Interviewer: The starting design is a 72-residue minibinder against a CinA family protein from Haploplasma modicum.

Target: MKKVYNVLLNKNLTISFAESITGGYLSYSLVKNSGSSKVFMGSIISYNVFLKVSLLDVKLDLINKYGVVSEEVAISMARGLKAKINSDIQVAVTGNAGPTYEDNSDELVSYIAVLCKNQLYSYKHTYNSDRISNIKSIEKFIESKIVNILNDK

Starting design: QRRRAYLRDESGKVANLQTSRSPKIRELRRLFYDDAEARALSFSEEGEFWVFNIRLGGEEYDLLMEKKPRSQ

Modelled complex:
């Protein structure tokens, strides 16, 4: 998240994360930059399904219908995060990294939602490596998307 | 593609949330799909199910939701 840190600092913007599979890795990747307190408000690590419901107000029917690894749940996580941590940008991620998968999918996948100035961006990212490499791949993908959003006005 | 889901009442009676023909369960299903009435109070796991203790229609139930969707 070094590139994200630099752009946020230049624009005087704040960010928060709703993490699941990344376990705090997105937050760490930002916080390791000196001075991150100026741009980082905090994060919710909604790893267990109950924390998505209780902390981020993700609806039980939404999880029942789409599963926790879905675009719809990623969007709901980002909206729930905004209600709790009203930063300029909210980023939510839900996915799997292997060696197993869920939600009737043979693919290793993450769904990412970004809320920025009342604009919603939604992404699907797939990978096929080991668990640690896949989590790192998610972080790099999200960094690229946030930088593009912020530089594209 | 909804995961299988069941309601368990205080007496331990279990009904299929999605398929039961009981008038009471049909009303609870409607309230659950609206999600304005469902509020998770606690959480546990029982084998292949997530178990949410919820308030639905003014009463408490255990919602048993399959962790994985059916393959068919």

How does it sit?

Designer: The binder's strands lay Phe43, Trp50, Phe52, Leu63 and Met65 over a largely hydrophobic patch that includes target Val49, Phe50, Leu60, Ile63 and Val68. Binder Phe32 reaches in from a helix, while Arg2 and Arg3, in a loop, hydrogen-bond to target Asn64. All structures and binding outcomes here are computed, and none has been measured.

Interviewer: The first trial is F32L. Does it improve binding over the start?

Designer: No, predicted binding declines sharply. Binder Phe32 rests against target Leu60, Asp61 and Asn64, and with leucine there is no reliable bound arrangement. The broad ring may cover that stretch of target helix better than a smaller, branched side chain.

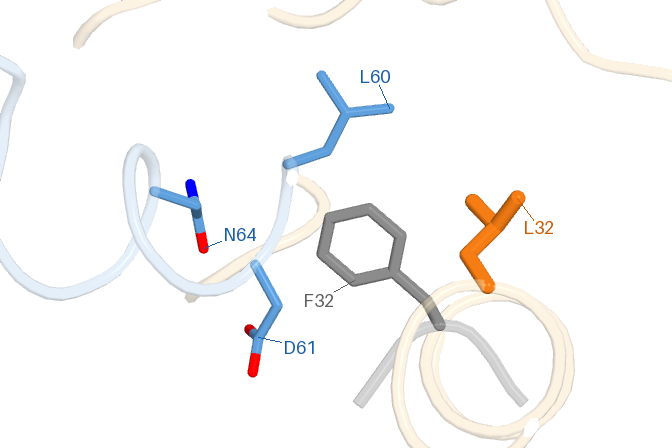
F32L laid onto the earlier pose, with the old side chain gray, the new one orange, and target Leu60, Asp61 and Asn64 blue. These views use one predicted model apiece and draw its polar contacts as dashes; the text follows the consensus of the predictions, so the two can differ.

Interviewer: Would you keep L63T or drop it?

Designer: Drop it; modelled binding suffers badly. Binder Leu63 extends from a strand onto target Leu60, whereas the threonine variant cannot be placed with confidence. A shorter, polar side chain probably makes a poor partner for that leucine.

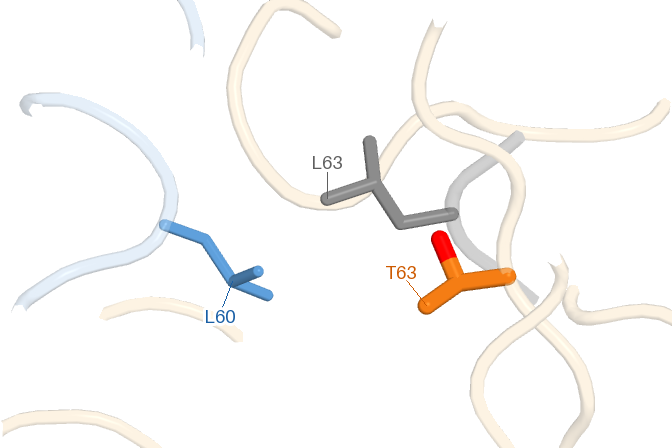
L63T beside target Leu60.

Interviewer: Might A36G bind more poorly?

Designer: No, it is expected to bind better, and becomes the incumbent, the design that further swaps build on. Binder Ala36, in a loop, has no stable contact, while glycine grazes target Lys59 and Asp61. Binder Tyr33 gains a hydrogen bond to target Asn64. Binder Arg2 loses its salt bridge to target Asp61, but escapes the like charge of Lys65, meets Tyr66 and bonds backbone to backbone with Asn64. Glycine's flexibility may let the binder settle differently.

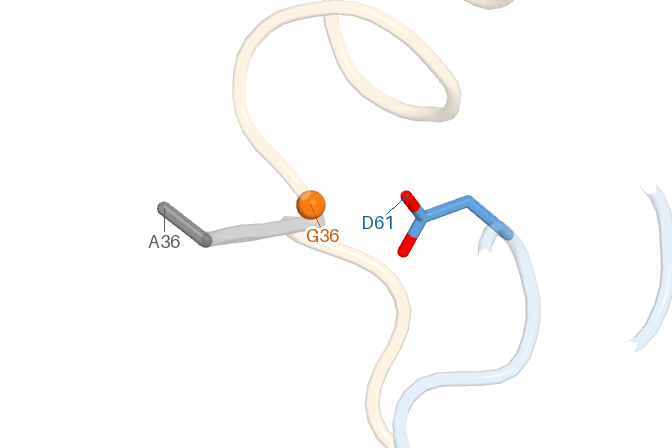
A36G near target Asp61, with the old binder laid onto the new pose.

Interviewer: Sort F32I with F43H: stronger binder, weaker binder or no change?

Designer: A much weaker binder, by prediction. On the binder's helix, Ile32 keeps target Leu60 but loses Asp61. On its strand, His43 keeps target Val49 and Phe50 but loses Asn48. Both swaps reduce coverage, and their effects cannot be separated.

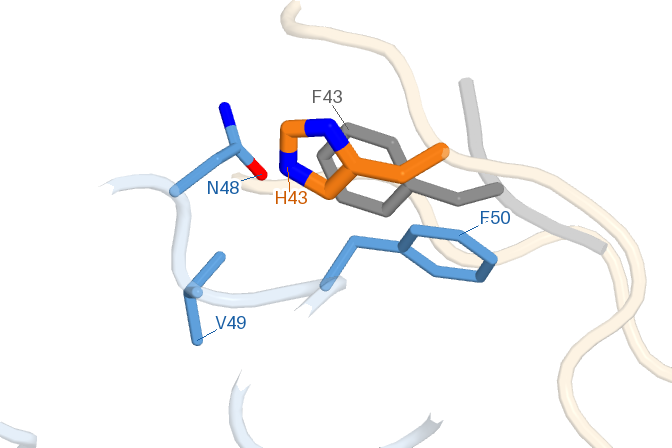
F43H beside target Asn48, Val49 and Phe50.

Interviewer: Does F52A hold the target more firmly than the incumbent does?

Designer: No, less firmly in the model. From its strand, binder Phe52 spans target Val49, Phe50 and Leu60, while alanine reaches only Leu60. Removing the ring probably leaves that hydrophobic patch underfilled.

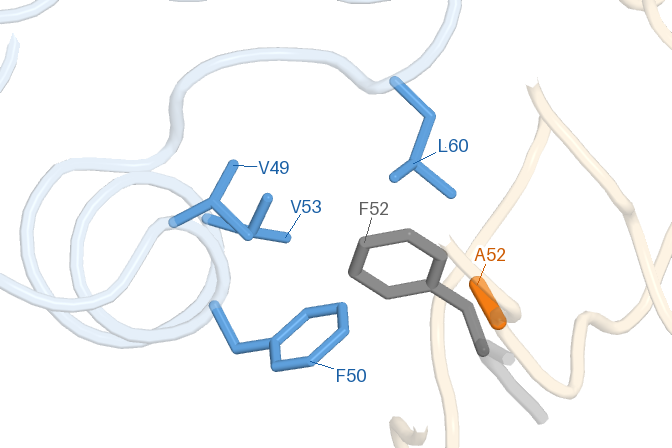
F52A among target Val49, Phe50, Val53 and Leu60.

Interviewer: Does E10R improve binding?

Designer: No, predicted binding is on a par, so the incumbent stays. Neither side chain at this binder loop position makes lasting contact with the target, which may be why reversing the charge matters little.

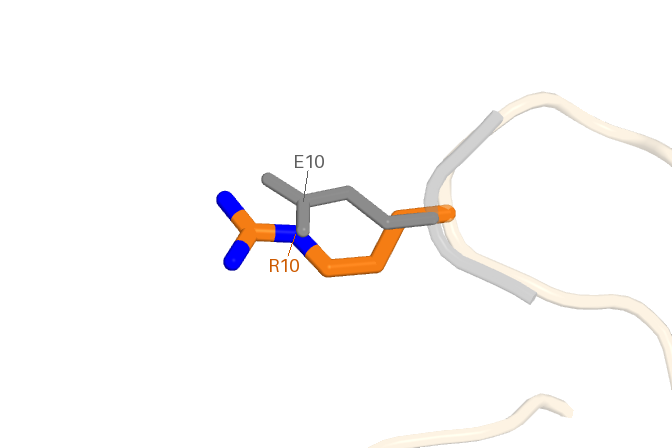
E10R, with no target residue close enough to draw.

Interviewer: Keep or drop F43T?

Designer: Drop it; computed binding suffers. Binder Phe43 lies against target Asn48, Val49 and Phe50, and threonine retains only Phe50. Binder Phe52 also loses its contact with target Phe50, so the branched, polar threonine may disturb neighbouring packing.

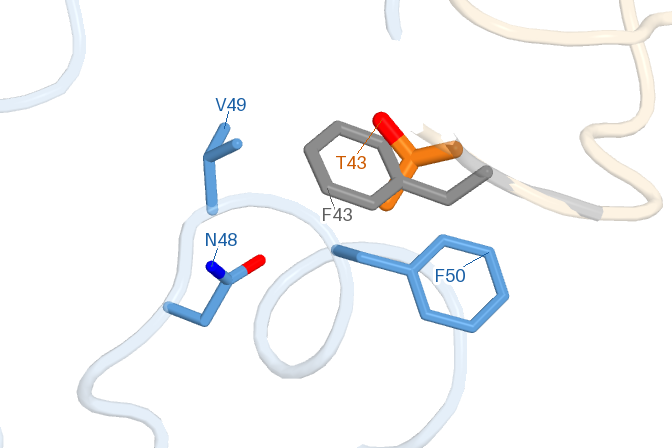
F43T beside target Asn48, Val49 and Phe50.

Interviewer: Might R3N with I54W bind more poorly?

Designer: Yes, far poorer binding is expected. In the incumbent, binder Arg3 makes a backbone hydrogen bond to target Asn64, and binder Ile54, on a strand, just brushes target Leu60. The variant has no dependable placement. Tryptophan could be too bulky there, but either swap could be responsible.

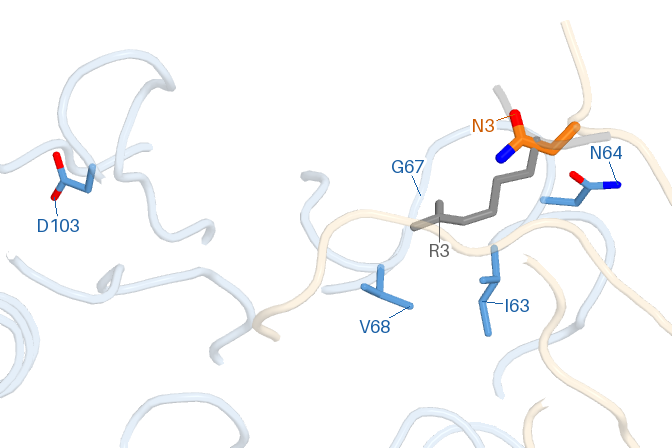
R3N near target Ile63, Asn64, Gly67, Val68 and Asp103.

Interviewer: Is F43K stronger, weaker or unchanged?

Designer: Much weaker, as modelled. Lysine keeps target Phe50 but gives up Asn48 and Val49, and binder Met65 loses target Ile63. Bringing a charge next to this hydrophobic surface is plausibly costly.

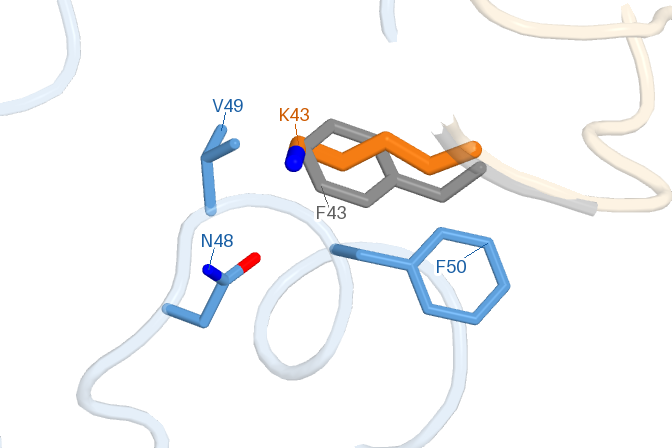
F43K beside target Asn48, Val49 and Phe50.

Interviewer: Do A5L and Y33E together bind the target more firmly?

Designer: No, less firmly by prediction. Binder Leu5, on a strand, sits against target Asn64, which alanine only skims. On the helix, replacing binder Tyr33 removes its hydrogen bonds and packing with target Asn64 and Lys65, and puts glutamate close to target Asp61. Repulsion between the acids is a reasonable suspect, though this pair does not isolate it.

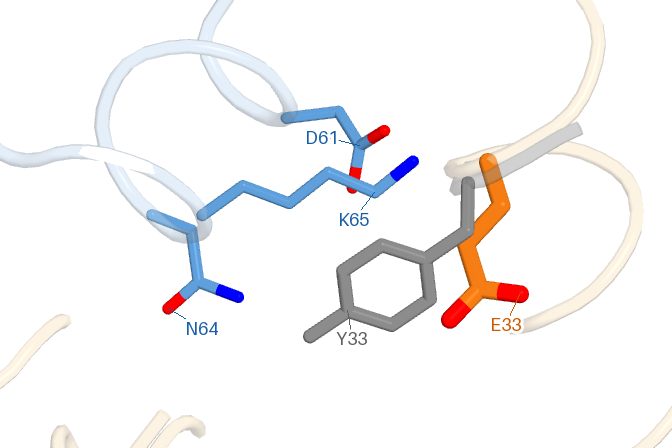
Y33E beside target Asp61, Asn64 and Lys65.

Interviewer: Is binding improved with F52M?

Designer: No, computed binding falls steeply. Methionine still reaches target Val49 and Leu60 but misses Phe50, suggesting that a flexible chain cannot replace the contact between rings. The contacts don't explain why the loss is larger than with alanine.

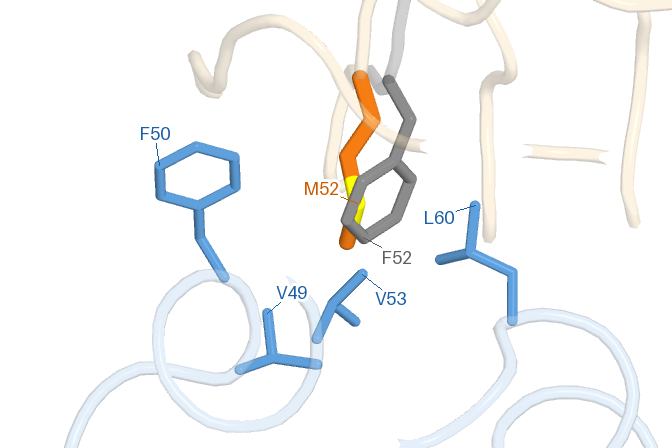
F52M among target Val49, Phe50, Val53 and Leu60.

Interviewer: Would you keep F43G?

Designer: Either way; predicted binding hardly shifts, and the incumbent stays. Glycine loses target Asn48 and Val49 and scarcely reaches Phe50. The binder's Phe43 ring therefore looks dispensable. Threonine and lysine probably do harm through what they introduce, since lost contact alone cannot account for their results.

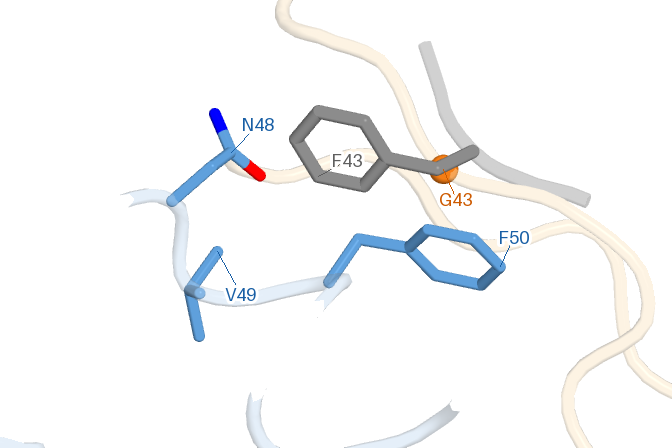
F43G beside target Asn48, Val49 and Phe50.

Interviewer: Would you expect poorer binding from F52Y?

Designer: Yes, the prediction is far poorer. Binder Phe52 nestles among target Val49, Phe50 and Leu60, while tyrosine yields no trustworthy complex. It adds only a hydroxyl, so this nonpolar site may lack the room or a hydrogen-bond partner for one.

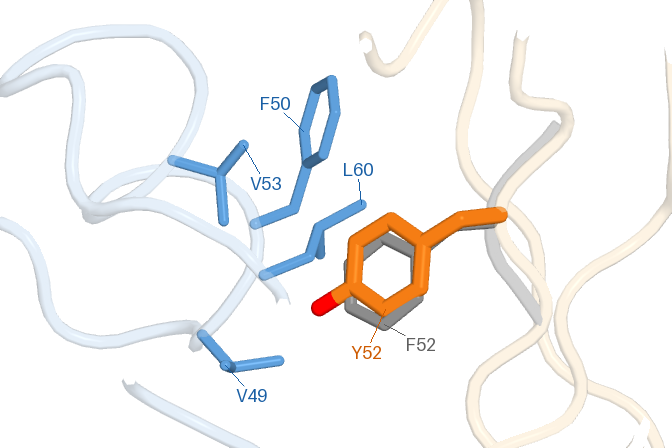
F52Y among target Val49, Phe50, Val53 and Leu60.

Interviewer: Where does R2L belong: stronger, weaker or no change?

Designer: Stronger in the model, so it joins A36G in the incumbent. Binder Arg2 lies along target Lys65 and Tyr66, with a backbone hydrogen bond to Asn64. Leucine gives up that bond and rests on target Asn64 and Lys65. An uncharged side chain may be more comfortable beside the lysine, though the contacts don't settle the cause.

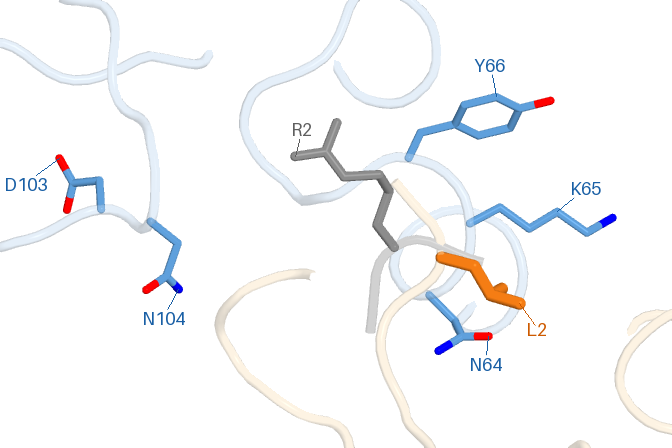
R2L near target Asn64, Lys65, Tyr66, Asp103 and Asn104.

Interviewer: Does A5N with F52I grip more firmly than this new incumbent?

Designer: No, it is predicted to grip far less firmly. Beforehand, binder Ala5 lightly touches target Asn64, and binder Phe52 bridges target Val49, Phe50 and Leu60. Afterwards, the binder's position is uncertain. Harm from losing the ring would fit the other swaps at position 52, but A5N may contribute.

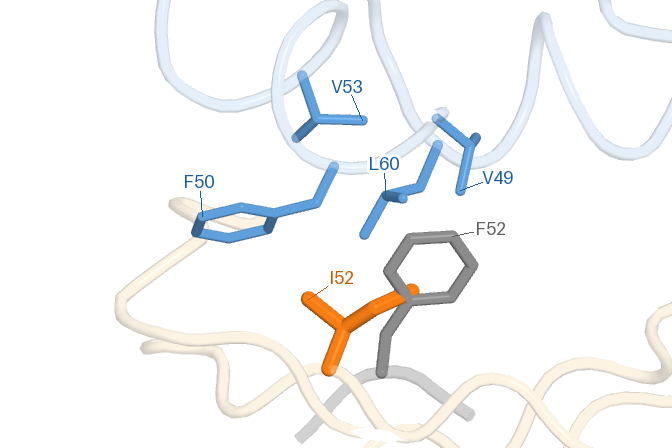
F52I among target Val49, Phe50, Val53 and Leu60.

Interviewer: Does A40P with F43M improve binding?

Designer: No, modelled binding declines greatly. Binder Ala40 skims target Phe50, Val53 and Leu60, while proline presses on Val53 alone. Binder Met43 keeps target Val49 and Phe50 but loses Asn48. Proline lacks a backbone amide hydrogen and may distort the strand, although neither swap is tested alone.

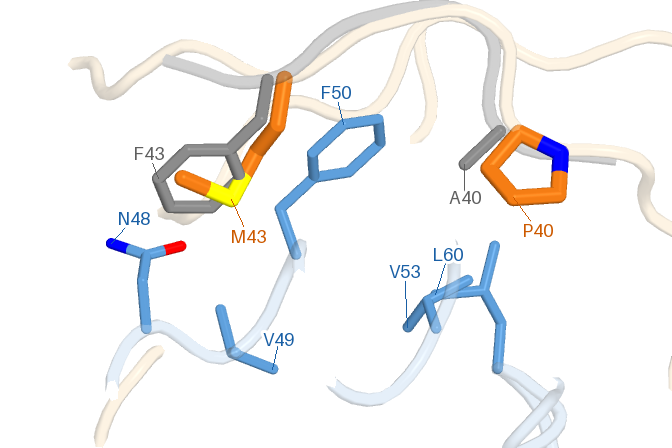
F43M and A40P beside target Asn48, Val49, Phe50, Val53 and Leu60.

Interviewer: Keep A38L or drop it?

Designer: Drop it; expected binding suffers heavily. Binder Ala38, in a loop, grazes target Leu60, and leucine adds only a faint touch on Lys59. Binder Glu37 gains a salt bridge to target Lys59, but binder Phe52 loses target Phe50. The added bulk may shift the binder away from that aromatic contact.

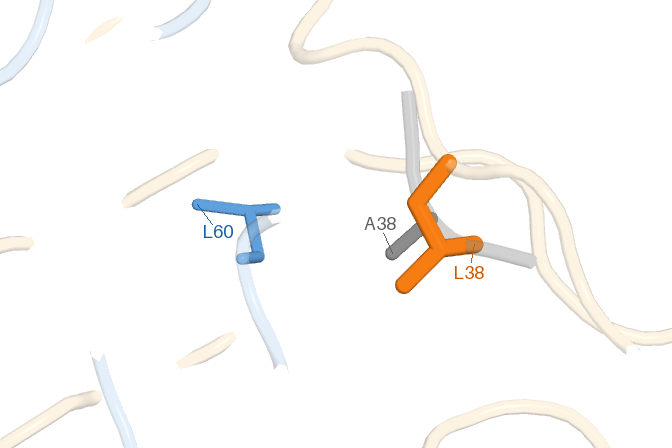
A38L near target Leu60.

Interviewer: Might L2A with K68D bind more poorly?

Designer: No, better binding is predicted, and both swaps are kept. Binder Ala2 touches target Asn64 and Lys65, as leucine does. In the loop near the binder's other end, Lys68 lies against target Asn104, whereas Asp68 sits on target Gly67 and Val68 and hydrogen-bonds to the backbone of Val68 and Val69. Binder Arg70 also gains contact with target Val69 and a backbone hydrogen bond to Asn96. Aspartate is well suited to accepting bonds from backbone amides and may anchor this loop, but the credit belongs to the pair.

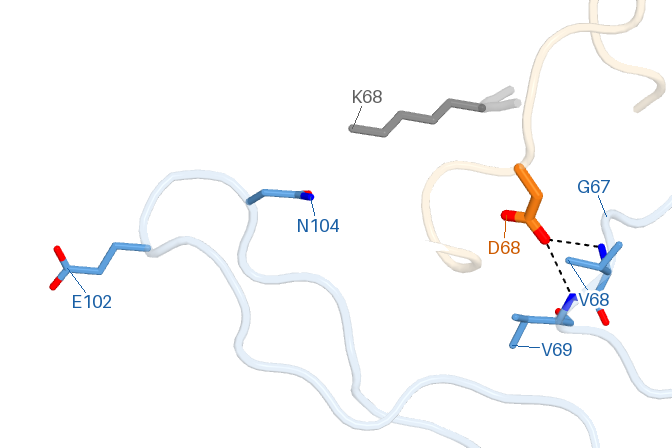
K68D near target Gly67, Val68, Val69, Glu102 and Asn104.

Interviewer: Which design is best overall?

Designer: That one, which differs from the start by R2A, A36G and K68D. It is predicted to bind far better than the starting design, with a confidently modelled interface.

Final design: QARRAYLRDESGKVANLQTSRSPKIRELRRLFYDDGEARALSFSEEGEFWVFNIRLGGEEYDLLMEKDPRSQ

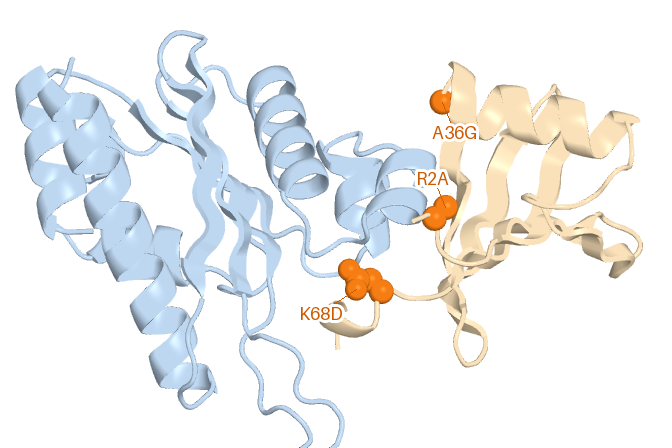
The final complex, with the target pale blue, the binder pale orange and the side chains that differ from the start as orange spheres.

Interviewer: What does this target want from a binder?

Designer: The predictions favor a closely fitted hydrophobic centre. Binder position 52 wants phenylalanine against target Val49, Phe50 and Leu60. Binder Phe32 and Leu63 supply an aromatic ring and an aliphatic side chain around target Leu60. Binder Trp50 and Met65 extend the packing to target Ile63, though no swap tests them.

Around that centre, they favor hydrogen bonds from binder Arg3 and Tyr33 to target Asn64, glycine at binder position 36, and an uncharged residue at position 2. With alanine there, they favor binder Asp68 facing the backbone of target Val68 and Val69.

On the binder, they argue against replacing Phe52, even with tyrosine, and against leucine at 32 or 38 and threonine at 63. Position 43 accepts phenylalanine or glycine, but disfavors threonine and lysine. Glutamate at 33, proline at 40 and tryptophan at 54 also look best avoided, though that evidence comes only from paired swaps.